Side-chain replacements in a nanobody modelled against a Listeria fleischmannii DUF3958 family protein

The nanobody covers a helical surface of a DUF3958 family protein from Listeria fleischmannii, where glutamates and basic residues lie among aliphatic and aromatic side chains. All structures described here, and every gain, loss or lack of change in binding, are computed estimates rather than measurements.

Target sequence: MVTWQELHEEEREWVAKVENNEFVQWKIEEIKEEYADHFGRSLRFIQRLEEQFHGHHHPHIYHQAMEEMIHHSRDMVYDLEYMQENLKRENVRFRQELDDISHHKRIVSYQEERGSRL

Starting nanobody: QVQLVETGGGLVQAGGSLRLSCAASGSISSINRMGWFRQAPGKEREFVATIFTEIGSTYYADSVKGRFTISRDNGKNMVYLQMHSLKPEDTAIYYCAAKLRLSSSSLEYYDYWGQGTQVTVSS

Structure prediction before any mutation:
Amino acid sequence: MVTWQELHEEEREWVAKVENNEFVQWKIEEIKEEYADHFGRSLRFIQRLEEQFHGHHHPHIYHQAMEEMIHHSRDMVYDLEYMQENLKRENVRFRQELDDISHHKRIVSYQEERGSRL
Amino acid sequence: QVQLVETGGGLVQAGGSLRLSCAASGSISSINRMGWFRQAPGKEREFVATIFTEIGSTYYADSVKGRFTISRDNGKNMVYLQMHSLKPEDTAIYYCAAKLRLSSSSLEYYDYWGQGTQVTVSS
């Protein structure tokens, strides 16, 4: 027979899983922002080089570099967003498990309370 | 139902420090995380810091990293925001917020909000 205390301990474990899942999602968002800042600075540097040498016969070298940087950046962001989507689906599953345990704990608590009062 | 009451706001000179407190009461055992937000006149409310109640992990807005620290006491009904190296742009009403563990999956959603406490940083 599952006791209230056993359910309570399991509930705390699922609470930690939900919280860790959400914390990791926040950290991935932070990584996306840091990467975007770094990427933005690098792109502006190349743009300044292009502006400084405007009219040279090889304008495509700067455009090619910028295009490659944009594609790489999009791939990285896409991978991070894919990881976040997986974490969001995991969050739904974990929260459902937590809800089920919390409900079970309330049922057991009601049964123990009735037994005591009767 | 959770009630949140902020204290500790006030007037301070640039470079100074303040410690904000948030007392939580009511059904606090179901709180997933608590946080601080702020709103300057004419601006949208912005995130400042959050702390997860079970695992204790913290997260900060970039604008306050290294200057602000969110913490919780061992009784788990008080949350603090220790602010150092305050700047005039930190001037705002600071709000304590709490999120219930099963209410929403959105990371930026909080169920309960305090009334706010004014922080004014003079230059």

Numbering runs sequentially along each chain and follows no antibody scheme. Replacements are always in the nanobody. Each design is made from, and compared with, the parent sequence, meaning the best one so far.

The first design combines N32K in CDR1 with S104Q in CDR3 and is predicted to bind far more weakly. In the parent, N32 hydrogen-bonds to target E22, while S104 only grazes target R95. Lysine might seem suited to a glutamate, but the variant cannot be placed reliably on the target, so its contacts offer no explanation.

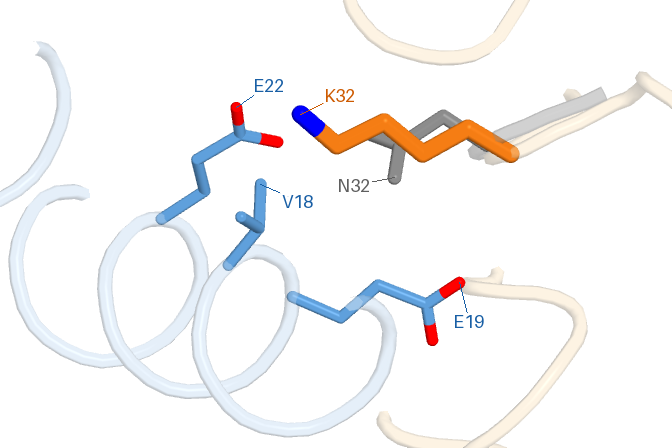
N32K, overlaid on the parent's pose near target V18, E19 and E22, with the old side chain gray, the new one orange and target residues blue. Only one of the repeated predictions is pictured each time, with dashes for its possible hydrogen bonds; some don't hold up in repeat predictions, and the text doesn't count them.

With T53R in CDR2 and L102P in CDR3, predicted binding is weaker. T53 hydrogen-bonds to target E19, which the arginine hardly reaches. L102 lies against target L98 and D99 and makes a backbone hydrogen bond to target R95. Proline, which has no amide hydrogen and restricts the backbone, keeps only marginal contact there. Salt bridges gained elsewhere apparently do not compensate.

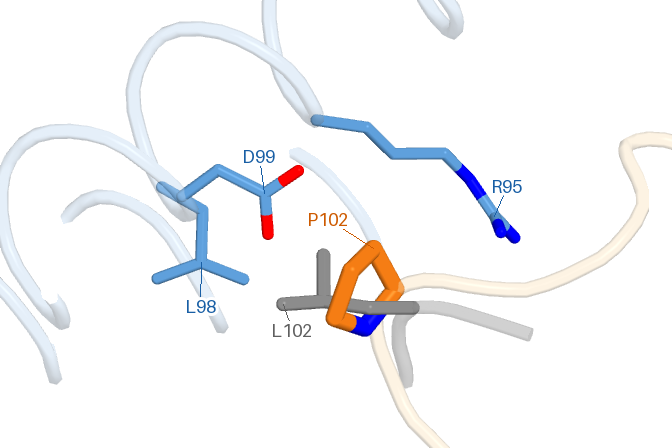
L102P beside target R95, L98 and D99.

Y59F in CDR2 and R101P in CDR3 together leave predicted binding about the same. Phenylalanine covers target W26, K27 and E30 just as tyrosine does, suggesting that the hydroxyl adds little. P101 gives up the arginine's contact with target V15, but stays against target L98 and gains a backbone hydrogen bond to target R95. The starting sequence remains the parent.

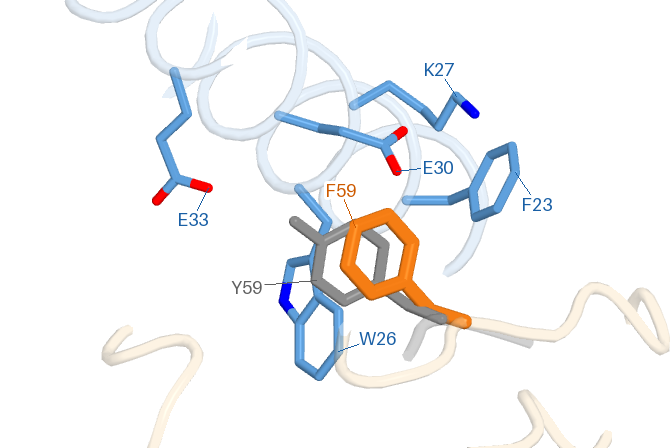
Y59F with target F23, W26, K27, E30 and E33.

A design carrying F52E in CDR2 and S104T is predicted to bind much more weakly, and no dependable binding mode emerges. The parent's F52 rests on target E19, E22 and F23. A glutamate here removes a broad nonpolar face and would put negative charge between acidic residues, a likelier cause than the modest change at the peripheral S104.

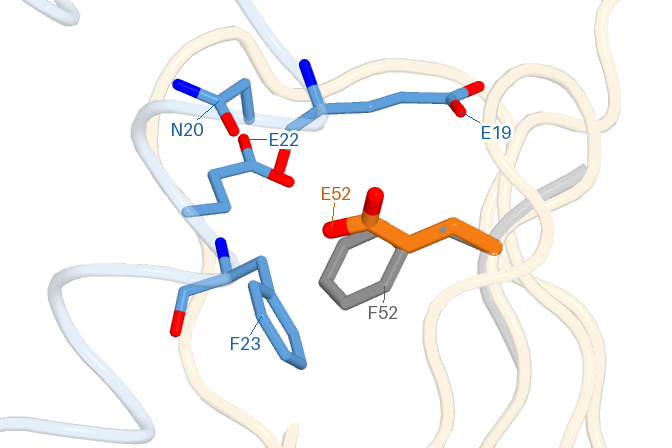
F52E, overlaid on the parent's pose near target E19, N20, E22 and F23.

Pairing T53I with Y59F gives a design predicted to bind more tightly. I53 loses the threonine's hydrogen bond to target E19 and has little contact of its own, while F59 retains target W26, K27 and E30. Elsewhere, R101 gains a backbone hydrogen bond to target R95, and framework D62 is no longer close to the like charge of target E33. These indirect changes may contribute, but neither replacement can be credited alone. Both are carried forward in the new parent sequence.

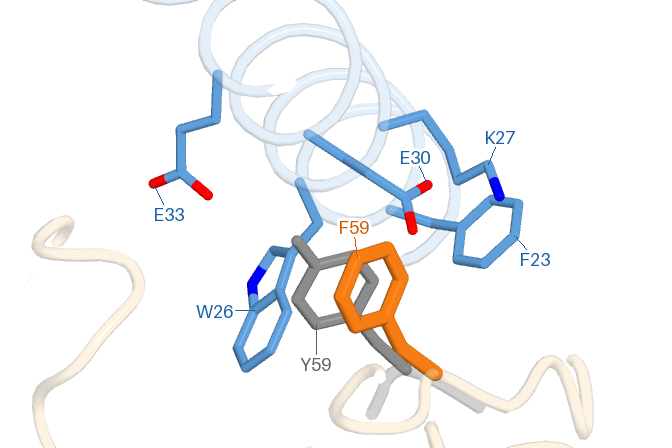
Y59F among target F23, W26, K27, E30 and E33.

The reversion F59Y, combined with L102P, is predicted to weaken binding. Position 59 keeps the same neighbours with either ring. Proline again forfeits the backbone hydrogen bond to target R95 and the contacts with target L98 and D99. Since this loss appears in both L102P designs, it is the more plausible cause.

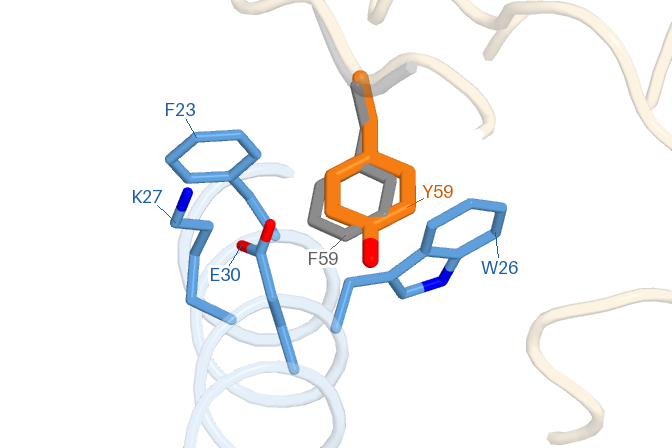
F59Y with target F23, W26, K27 and E30.

For N32Y with E54V in CDR2, the prediction is weaker binding. Y32 preserves the hydrogen bond to target E22 and spreads across target V15, V18 and E19. V54 keeps the backbone hydrogen bond to target E19 and remains against target V15 and A16, but cannot form the glutamate's salt bridge with target R12. That charge pair may be worth more than the added nonpolar contact.

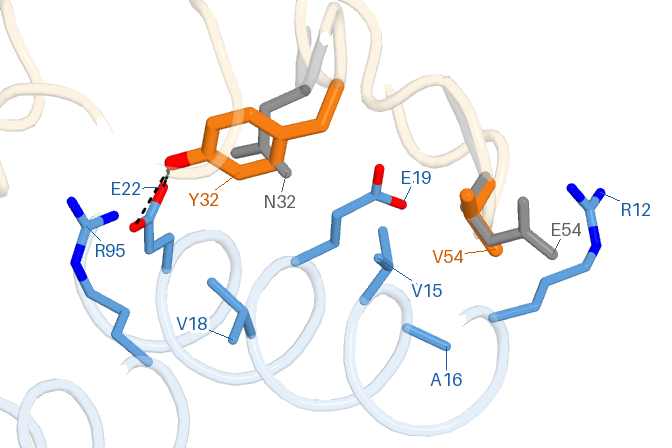
E54V and N32Y with target R12, V15, A16, V18, E19, E22 and R95.

The CDR3 replacements S104A and L107I produce no appreciable change in predicted binding and are not retained. Alanine, like serine, only brushes target R95. L107 spans target E22, Q25 and W26, whereas isoleucine meets W26 alone. Nanobody K99 gains a salt bridge with target E22 and R101 loses its backbone hydrogen bond, changes that may roughly cancel.

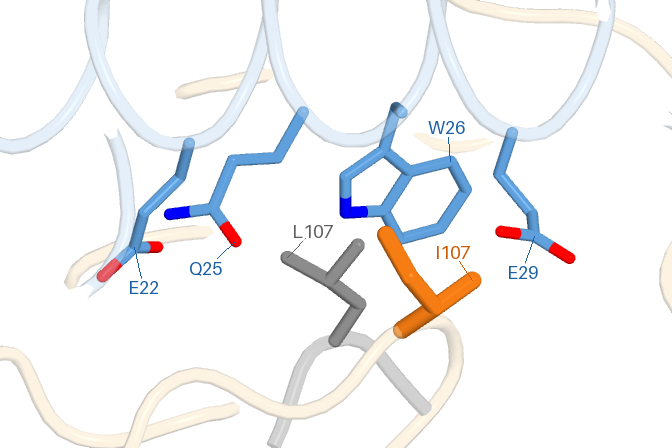
L107I beside target E22, Q25, W26 and E29.

S57P in CDR2 together with L102I is predicted to bind far more weakly. P57 still touches target F23. I102 keeps the backbone hydrogen bond to target R95 but loses leucine's side-chain packing with R95, L98 and D99, and the neighbouring nanobody R101 loses its backbone bond. A side chain branched close to the backbone may fit this patch poorly, although proline could also strain CDR2.

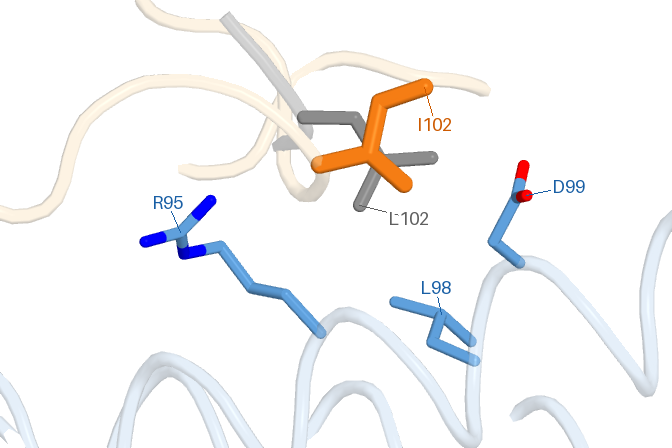
L102I beside target R95, L98 and D99.

When S104N accompanies L107N, predicted binding is essentially unchanged, and the parent stands. N104 has no lasting contact with the target. N107 lets go of target E22 and Q25, but lies against target W26 and hydrogen-bonds to it, while nanobody R33 and F52 also close in on that ring. Position 107 thus seems to tolerate a neutral polar side chain that still reaches the tryptophan.

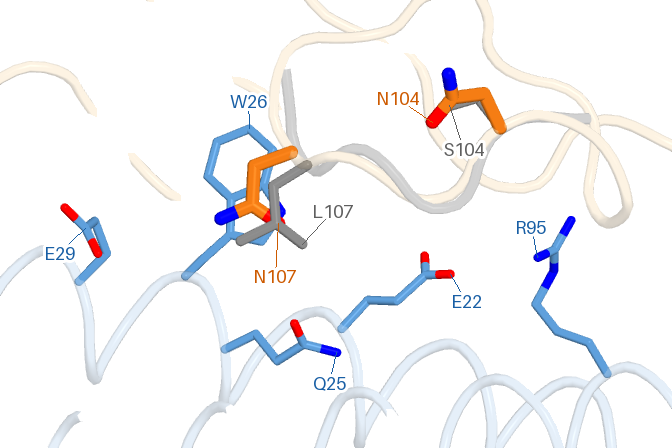
L107N and S104N with target E22, Q25, W26, E29 and R95.

A large drop in predicted binding follows F52Y with S103G in CDR3. The nanobody shifts on the target, Y52 holds none of phenylalanine's contacts with target E19, E22 and F23, and L102 loses its backbone hydrogen bond. S103 has only a slight contact with target R95 to lose. The site may lack room for a hydroxyl, though glycine could also loosen CDR3.

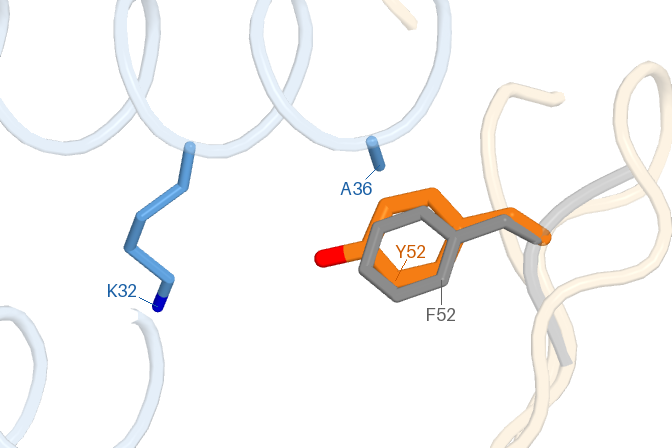
F52Y, with the parent nanobody overlaid on the new pose, near target K32 and A36.

The design with F52D and L102I is predicted to bind much more weakly. It yields no trustworthy complex, so only the parent's contacts can guide interpretation. Aspartate would bring a short, negative side chain close to target E19 and E22, while the leucine that covers target L98 is replaced as well. Either change could be responsible.

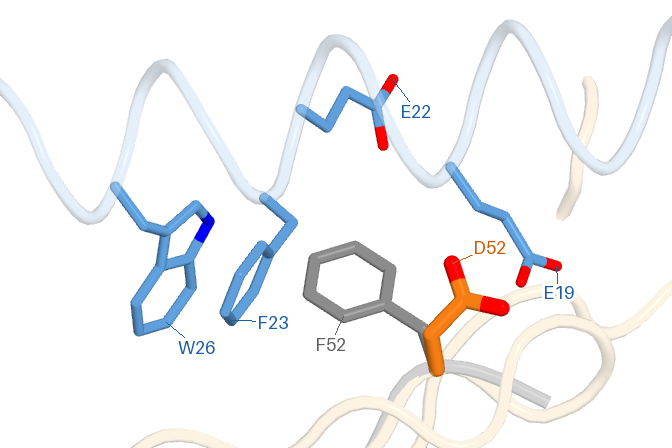
F52D, overlaid on the parent's pose near target E19, E22, F23 and W26.

With F59L and L107V, the nanobody is predicted to bind more tightly. L59 keeps target W26 and K27 but exchanges E30 for F23, a better chemical match for a nonpolar side chain. V107 touches only target W26, while nanobody E108 now reaches that ring and S105 reaches target E22. Nanobody K99 leaves the like charge of target R95 and pairs with E22. In the framework, D62 escapes repulsion from target E30, although K65 loses its salt bridge there. The smaller side chains may let the loops settle more closely. Both replacements pass into the new parent sequence.

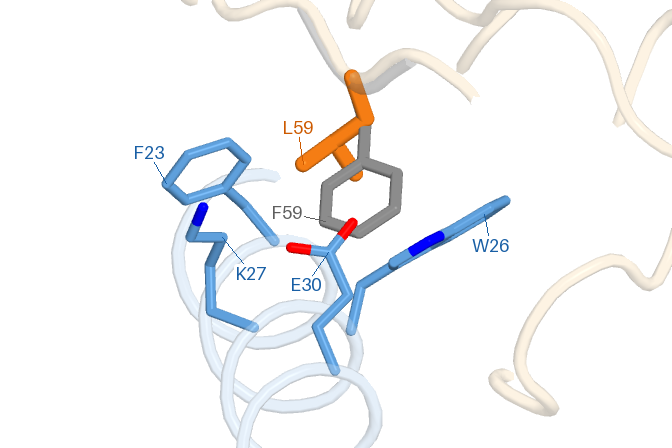
F59L with target F23, W26, K27 and E30.

R33G in CDR1 with E108G in CDR3 is predicted to weaken binding greatly. The glycines abolish the R33 salt bridge with target E22 and the E108 contact with target W26. Nanobody N32 and S105 also lose E22, and T50 loses W26. Support around both target residues therefore erodes at once, and added loop flexibility may compound the effect.

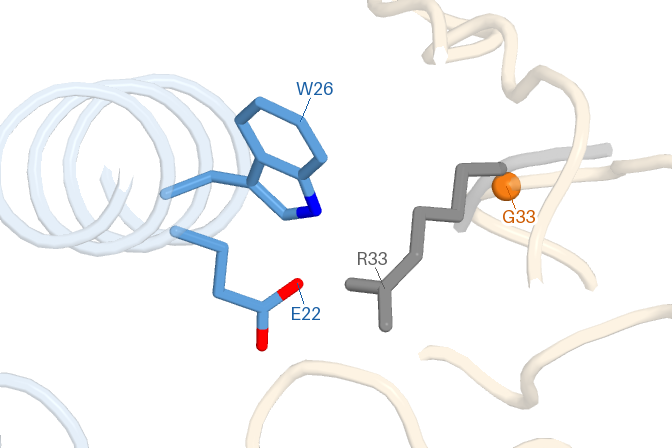
R33G beside target E22 and W26.

Weaker binding is predicted for R101L with V107E. L101 meets target V15, V18 and L98 and makes a backbone hydrogen bond to target R95, but sacrifices the salt bridge that R101 forms with target E11 in this parent. E107 leaves target W26 and only skims target N91. The bonds from nanobody K99 to target E22 and from L102 to target R95 also disappear. Because the earlier R101P design is neutral, the acid at 107 is a reasonable suspect, though its effect is not isolated.

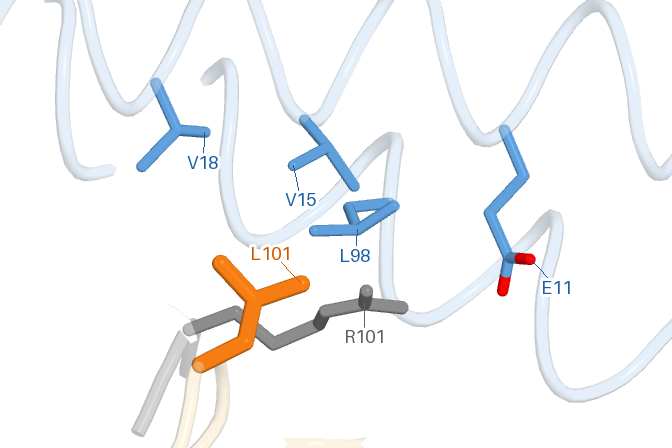
R101L with target E11, V15, V18 and L98.

The combination of F52M and E108F is predicted to bind far more weakly. Methionine keeps target E19 and F23 but misses E22, F108 touches target W26 as the glutamate does, and R101 loses its salt bridge with target E11. These modest changes do not fully explain so large a decline, although a flexible chain may substitute poorly for the flat ring at 52.

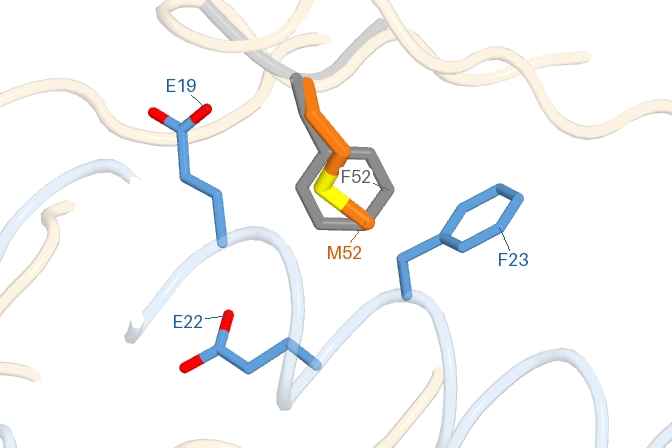
F52M beside target E19, E22 and F23.

The best design overall carries T53I, Y59L and L107V relative to the start. It is predicted to bind more tightly than the starting nanobody, and its interface is modelled with confidence.

Final nanobody: QVQLVETGGGLVQAGGSLRLSCAASGSISSINRMGWFRQAPGKEREFVATIFIEIGSTLYADSVKGRFTISRDNGKNMVYLQMHSLKPEDTAIYYCAAKLRLSSSSVEYYDYWGQGTQVTVSS

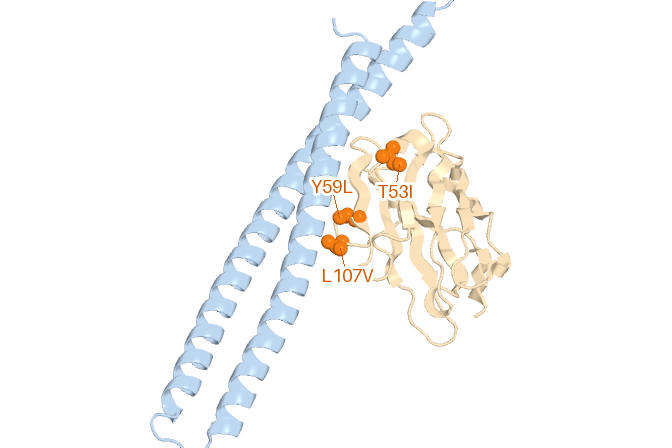
The final complex, with the target pale blue, the nanobody pale orange and side chains that differ from the start as orange spheres.

Although the replacements come in pairs and individual roles remain inferred, the predictions favor a nonpolar centre bordered by matched charges. Target F23 and W26 are best served by phenylalanine at nanobody position 52, leucine at 59 and a compact, uncharged residue such as valine at 107, with F47, T50, E108 and Y110 also surrounding W26. At the target's R95, L98 and D99 patch, leucine is favored at 102, supplying both packing and a backbone hydrogen bond. Around these contacts, the preferred design pairs nanobody N32, R33 and K99 with target E22, E54 with target R12, and R101 with target E11, while the backbone at 54 and 55 holds target E19. Position 104 appears to tolerate small side chains, and the hydrogen bond at 53 seems dispensable. The predictions argue against replacing F52, even with tyrosine or methionine, against proline or isoleucine at 102, and against an acid at 107 or the loss of the charged side chains at 33 and 54.